# Fitting a minibinder to the strand edges of an E. coli putative adhesin

The surface this binder covers is mostly beta strand: two stretches of a putative adhesin from Escherichia coli, joined by a glycine-rich turn. The 78-residue minibinder pairs its first strand with one stretch and its fifth with the other, while its loops rest alongside.

Target sequence: MLFAKGNAPVTFHKLTTSNLTGQGGTINMRVRLDGSNTSDQLVINGGQATGKTWLAFTNVGNSNLGVATSGQGIRVVDAQNGATTEEGAFALSRPLQAGAFNYTLNRDSDEDWYLRQ

Starting binder: MKKPQVRLSTVEDGKTKYYAIYLEKLSDKIARVYIYERSSKEEKPKLIKQYDTEIDSDGNVDLSKFPLFDGIGFKVPN

Computed backbone of the complex, before any changes:
């Protein structure tokens, strides 16, 4: 008899800053790679993200299998209220994979950063 | 000399606060967190929080004892 028990919903969090100056450290964030486009987020509100910050993502979806992303993908850095992010401010510290899918971290023209397959 | 994991600023009650987060590995299972605060770049940073916490199985610590960082993990340096 096989039942999954005790599976509480994962609550995602936001780290909201005005400016973030990366110093080469690594922030671990959680993501669902199941098509829901949900994750922890870094919010840059009105300031700048500069320097270098490594991001490590842990898939907390209900399966090790992924799906292709749609649209821009999963927003993991949200630049709000005129905020800017430098092109090199973030990078994956390790490959992000689920099933046959390999996800990349991408900066778009809106200053936001997305995981995309 | 330690290097911070990150420097950041936020607006609290209409004023900008600047934070620097440092992590120190004490053992394979325990890290020490230091959070410094200052109200301007010219002020000497003040240590506002220091605590020891468990390193999880992925090598991260949870900064939730400081509400700004609740739920976000930081990787402990080697």
């Amino acid at each position: 008899m096989l039942f999954a028990k005790g599976n509480a919903p994962v609550t995602f969090h936001k780290l909201t800053t005005s400016n973030l100056t990366g110093q080469g450290g690594t922030i671990n964030m959680r993501v669902r790679l199941d098509g829901s486009n949900t994750s922890d987020q870094l919010v840059i509100n009105g300031g700048q993200a500069t320097g270098k910050t490594w991001l490590a993502f842990t898939n907390v979806g209900n399966s090790n299998l992924g799906v292709a992303t749609s649209g821009q993908g999963i927003r993991v850095v949200d630049a709000q209220n005129g905020a800017t992010t430098e092109e090199g401010a973030f990078a994956l510290s390790r490959p992000l994979q689920a099933g046959a899918f390999n996800y990349t971290l991408n900066r778009d023209s809106d200053e936001d950063w997305y995981l995309r397959q | 000399m330690k290097k911070p994991q990150v420097r950041l600023s936020t607006v609290e009650d209409g004023k900008t606060k600047y934070y620097a987060i440092y992590l120190e590995k004490l053992s394979d299972k325990i890290a020490r967190v230091y959070i410094y605060e200052r109200s301007s770049k010219e002020e000497k940073p003040k240590l506002i929080k220091q605590y020891d916490t468990e390193i999880d199985s992925d090598g991260n610590v949870d900064l939730s004892k400081f509400p700004l960082f609740d739920g976000i993990g930081f990787k402990v340096p080697n």

All structures and binding outcomes here are computed predictions, not measurements. Each trial changes the best binder so far, called the parent sequence, and is compared with it. Changes carry forward only where stated.

## Trial 1: L to P at position 8, I to G at position 72

Is this binder improved by P8 and G72?

Prediction: It appears not; binding worsens sharply.

In the parent sequence, L8 rests against target T17 and I72 against target D40. The variant cannot be placed reliably. Proline may disrupt strand pairing, while glycine removes a packing side chain.

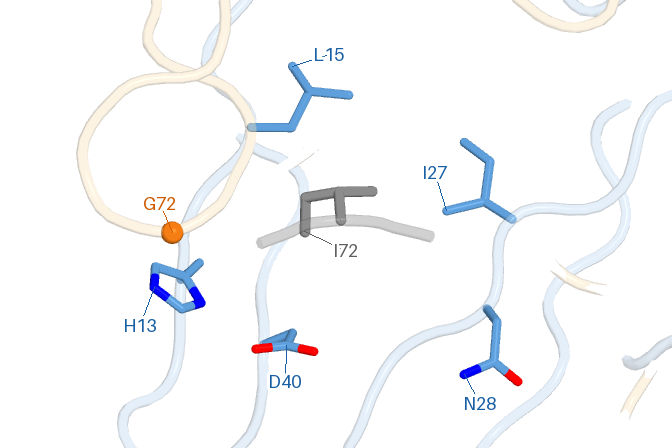
I to G at position 72, overlaid on the parent's pose, with the old residue gray, the new orange, and target H13, L15, I27, N28 and D40 blue. Throughout, dashed lines are the polar contacts of just the one model drawn; the description keeps to bonds found in a majority of the models.

## Trial 2: K to E at position 3, S to N at position 9

Any binding penalty from E3 and N9?

Prediction: Yes, a penalty.

Binder K3 hydrogen-bonds to the backbone of target Q23, and S9 bonds with target S18 and N19. The variant's placement is uncertain, so either site could be responsible.

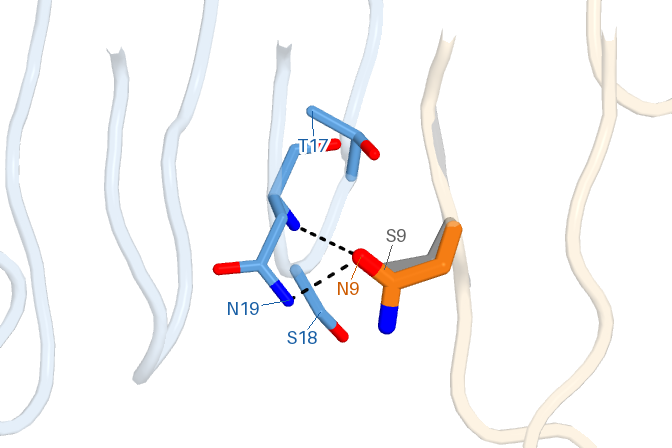
S to N at position 9, beside target T17, S18 and N19.

## Trial 3: Q to S at position 5, G to T at position 73

Do S5 and T73 push affinity up or down?

Prediction: Neither direction, it seems.

Position 5 only grazes the target either way. Binder T73 keeps glycine's backbone pairing with target N28 and adds hydrogen bonding there, while binder I72 loses its contact with target D40.

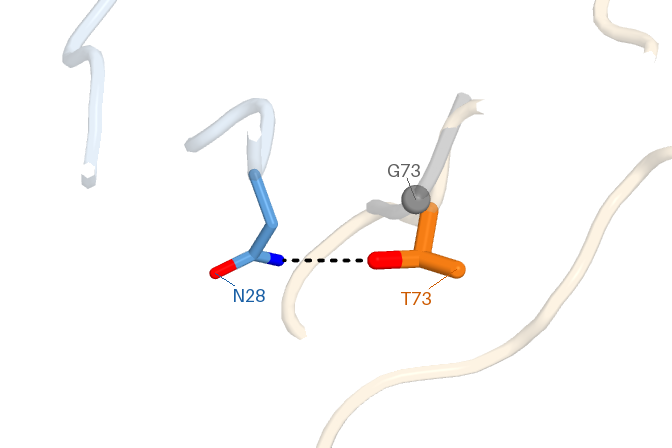
G to T at position 73, beside target N28.

## Trial 4: T to N at position 10, I to Y at position 72

Should N10 and Y72 go into affinity maturation?

Prediction: No; they seem to undermine binding.

Binder N10 gains a hydrogen bond to target S18, and Y72 reaches well beyond target D40, bonding to the backbone of H13 and Q41. However, binder S9 loses a bond to target N19, and K75 stops packing against target T26. The new contacts may come at the strands' expense.

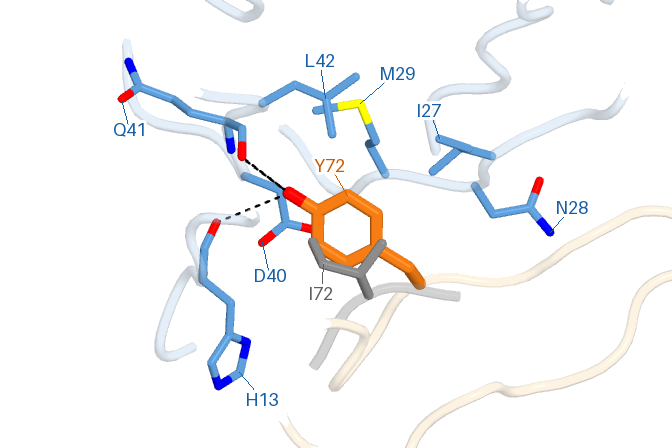
I to Y at position 72, among target H13, I27, D40 and Q41.

## Trial 5: T to V at position 10, G to D at position 73

Do V10 and D73 hold the target more firmly than the parent sequence does?

Prediction: No, about as firmly.

Position 10 stays peripheral, and binder D73 retains the backbone pairing with target N28. That bond needs no particular side chain, which may explain why both threonine and aspartate are tolerated.

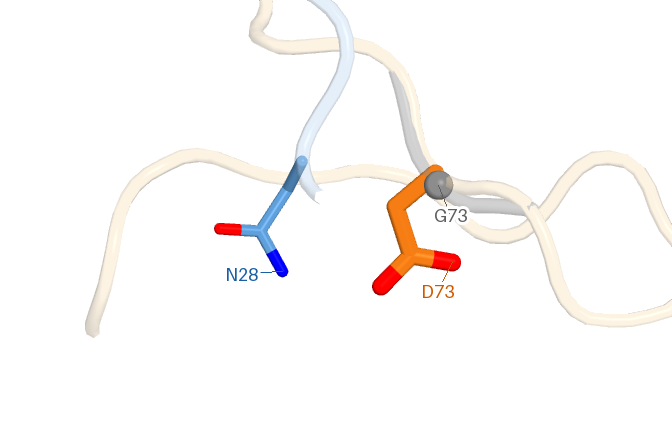
G to D at position 73, beside target N28.

## Trial 6: V to L at position 11, N to T at position 60

Good or bad for binding: L11 and T60?

Prediction: Neither good nor bad.

Binder L11 skims target S18 as valine does, and T60 takes over asparagine's packing against target N28.

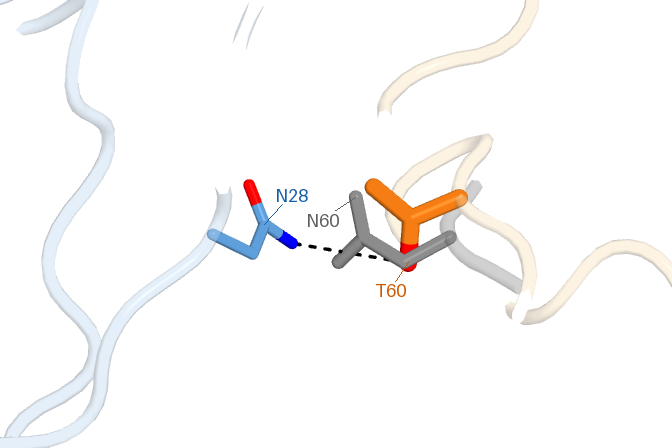
N to T at position 60, beside target N28.

## Trial 7: F to H at position 69, I to F at position 72

Is this binder improved by H69 and F72?

Prediction: It appears not; binding worsens.

Binder F69 lies against target L15, and I72 against target D40. No dependable arrangement emerges for the variant. Histidine may be too polar for the leucine, or position 72 may disfavor rings, which would also fit trial 4.

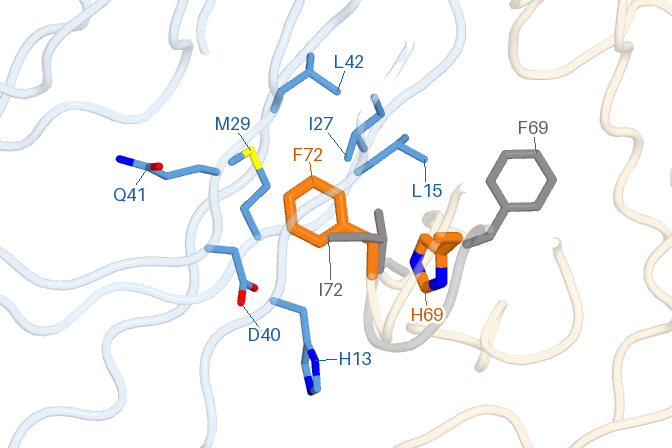
F to H at position 69 and I to F at position 72, near target H13, L15 and D40.

## Trial 8: V to M at position 6, G to E at position 71

Any binding penalty from M6 and E71?

Prediction: Yes, there is a cost.

Binder V6 sits against target L20, while G71 brushes target H13, R30 and D40. The new contacts are uncertain, but methionine may be too long, or the loop may need glycine's flexibility.

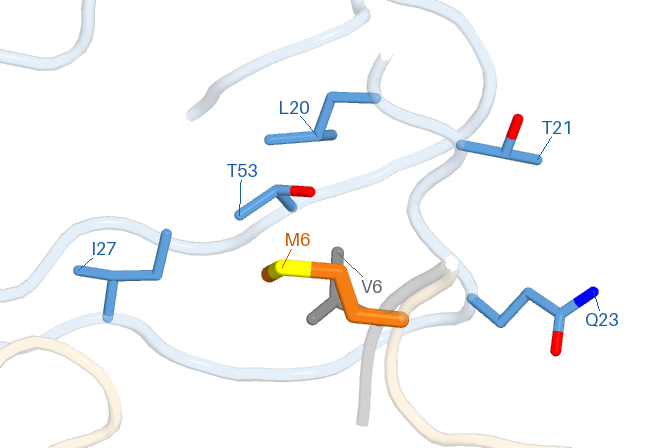
V to M at position 6, near target L20, I27 and T53.

## Trial 9: V to Y at position 6, R to P at position 7

Which way do Y6 and P7 push affinity?

Prediction: Down, a long way.

The variant finds no convincing fit. Binder R7 pairs backbones with target T21, and proline lacks the amide hydrogen such pairing uses. Tyrosine may also crowd valine's place against target L20.

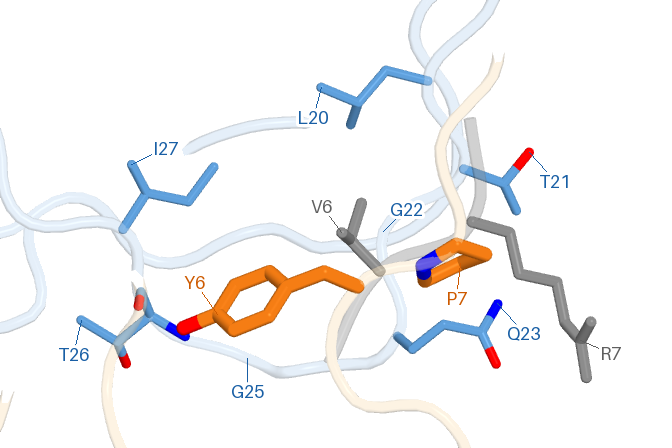
V to Y at position 6 and R to P at position 7, overlaid on the parent's pose beside target L20, T21 and Q23.

## Trial 10: L to F at position 8, D to E at position 58

Do F8 and E58 belong in affinity maturation?

Prediction: No; they seem to weaken binding.

Binder F8 meets target T17 as leucine does, position 58 stays marginal, and G71 gains a hydrogen bond to target R30. These contacts do not explain the decline.

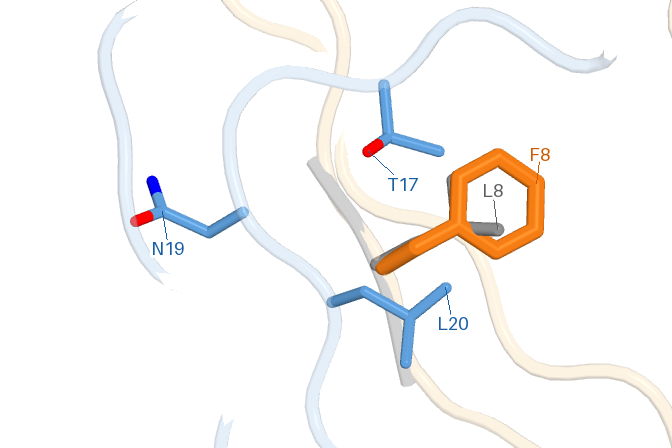
L to F at position 8, beside target T17, N19 and L20.

## Trial 11: V to Q at position 6, G to S at position 71

Do Q6 and S71 leave the target more firmly bound?

Prediction: No, far less firmly.

Where the variant sits is unclear. Polar glutamine probably replaces valine poorly against target L20, though losing glycine at the interface's fringe may contribute.

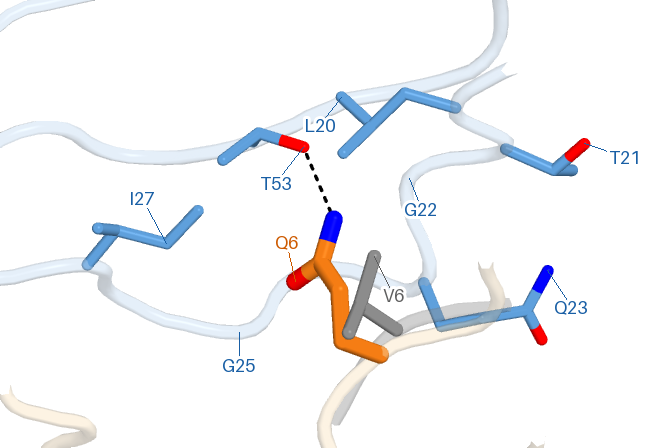
V to Q at position 6, near target L20, I27 and T53.

## Trial 12: R to F at position 7, K to E at position 75

Good or bad for binding: F7 and E75?

Prediction: Good, by a large margin. This becomes the parent sequence.

Binder F7 keeps arginine's backbone pairing with target T21 and its packing against Q23. Binder E75 still pairs with target T26 and adds a salt bridge to target R94, which lysine's positive charge cannot form. Binder Q5 now pairs backbones with target Q23 and G25, while K3 loses its bond to Q23. Matched charges and longer strand pairing plausibly help, but neither change is tested alone.

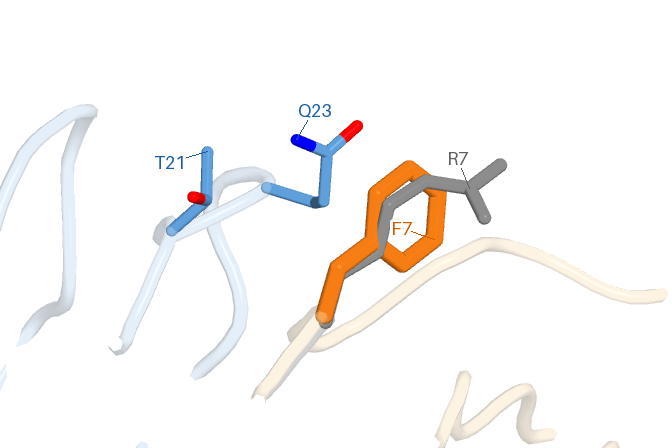
R to F at position 7, beside target T21 and Q23.

## Trial 13: V to A at position 6, F to E at position 7

Is this binder improved by A6 and E7?

Prediction: It appears not; binding worsens greatly.

The modelled complex is unreliable. Alanine offers target L20 less surface than valine, and glutamate replaces the ring against target Q23 with a charge, so both may weaken packing.

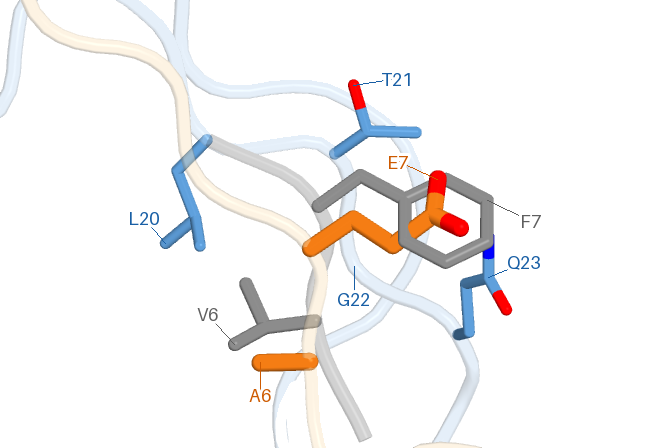
V to A at position 6 and F to E at position 7, beside target L20, T21 and Q23.

## Trial 14: P to L at position 4, V to N at position 6

Any binding penalty from L4 and N6?

Prediction: Yes, a heavy one.

Binder positions 4 and 6 still touch target Q23 and L20, respectively, so lost contacts are not the explanation. Burying asparagine's polar amide against leucine may be costly, as may losing proline's rigidity.

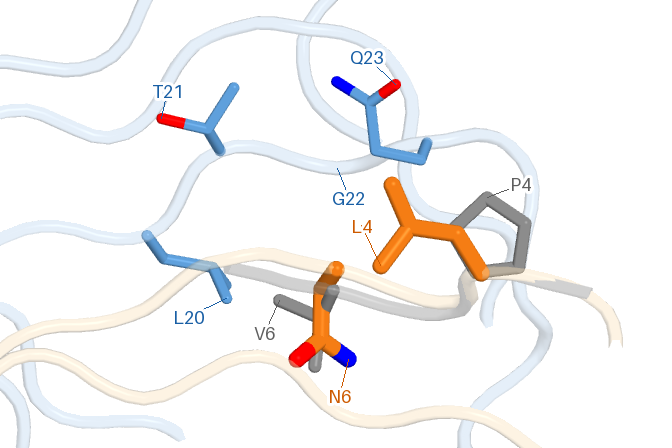
P to L at position 4 and V to N at position 6, beside target L20 and Q23.

## Trial 15: N to S at position 60, G to Q at position 71

Do S60 and Q71 move affinity up or down?

Prediction: Steeply down.

Binder S60 still meets target N28, and Q71 hydrogen-bonds to target H13, which glycine only brushes. But binder E75 loses its salt bridge, Q5 its pairing with target G25, and P4 its contact with target Q23. Those losses probably outweigh the gain.

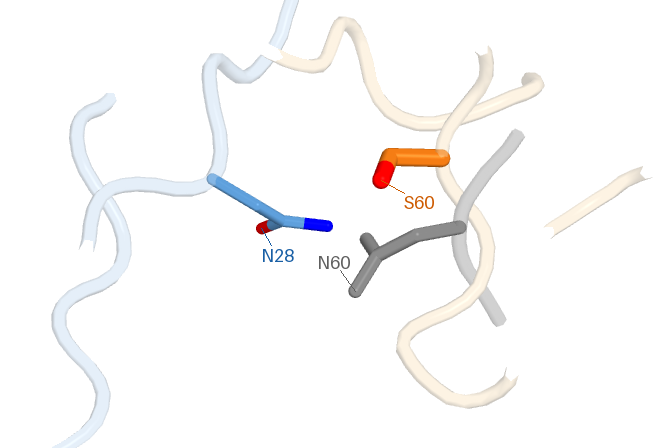
N to S at position 60, beside target N28.

## Trial 16: V to L at position 6, F to M at position 74

Should L6 and M74 go into affinity maturation?

Prediction: Yes; they seem to boost binding. Both join the parent sequence.

Binder L6 preserves the hydrophobic contact with target L20. Where F74 packs against target I27, flexible M74 also reaches G25 and T26, and binder I72 settles against target H13 and K14. Closer packing is a likely explanation, though the two contributions cannot be separated.

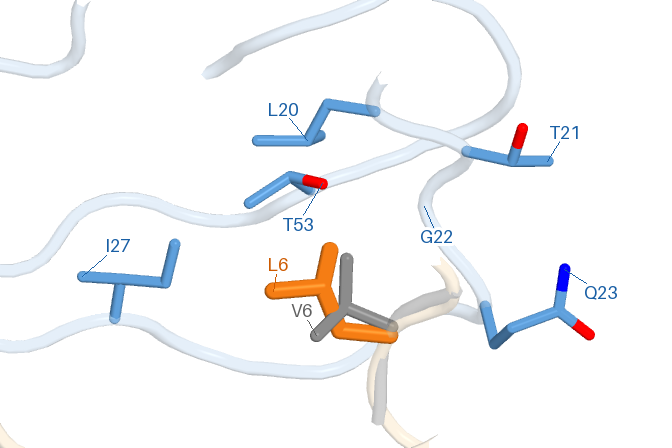
V to L at position 6, near target L20, I27 and T53.

## Trial 17: L to D at position 6, F to I at position 69

Do D6 and I69 grip the target more firmly than the parent sequence does?

Prediction: No, much less firmly.

The variant has no trustworthy placement. Aspartate would put a charge against hydrophobic target L20, and isoleucine may cover target L15 less well than phenylalanine.

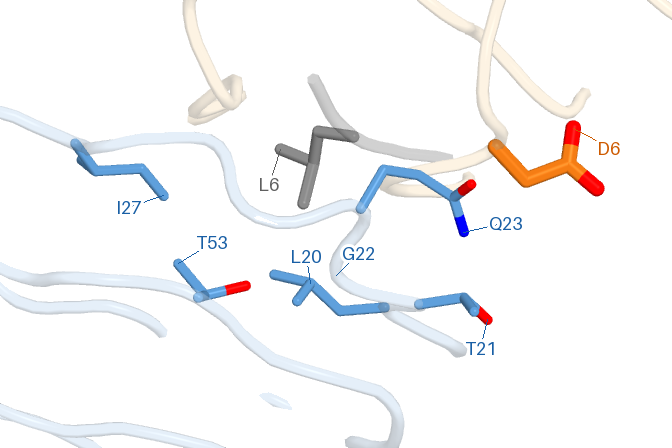
L to D at position 6, overlaid on the parent's pose near target L20, I27 and T53.

## What this target wants from a binder

The best design comes from trial 16 and is predicted to bind far better than the start. It carries V to L at position 6, R to F at position 7, F to M at position 74 and K to E at position 75.

Final binder: MKKPQLFLSTVEDGKTKYYAIYLEKLSDKIARVYIYERSSKEEKPKLIKQYDTEIDSDGNVDLSKFPLFDGIGMEVPN

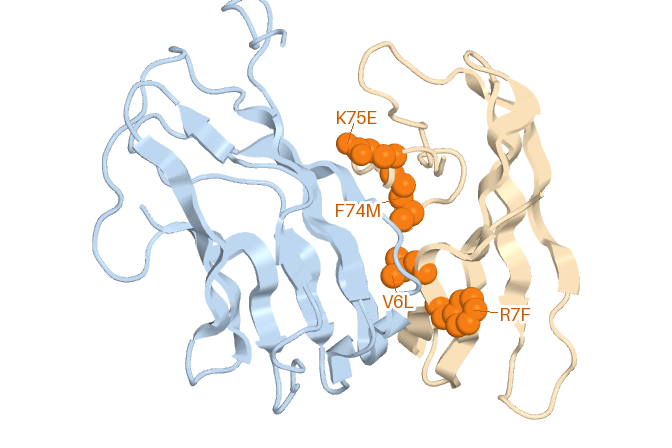
The final complex, with the target pale blue, the binder pale orange and side chains changed from the start as orange spheres.

The predictions favor backbone pairing along two strands: binder positions 5, 7 and 9 with the target stretch from S18 to G25, and positions 73 and 75 with target N28 and T26.

Because changes come in pairs, side-chain preferences are inferences. The favored binder has leucine or valine at 6 against target L20, phenylalanine at 7 against Q23, a flexible hydrophobic residue at 74 against I27, and an acid at 75 facing R94. Hydrophobic binder residues L68, F69 and I72 cover target L15, while positions 5, 11 and 73 tolerate the substitutions tried.

The predictions disfavor proline at 7 or 8; polar, tiny, long or aromatic residues at 6; glycine or rings at 72; and replacing glycine at 71. Extra contacts appear to be a poor trade when they disturb the strand pairing or the salt bridge.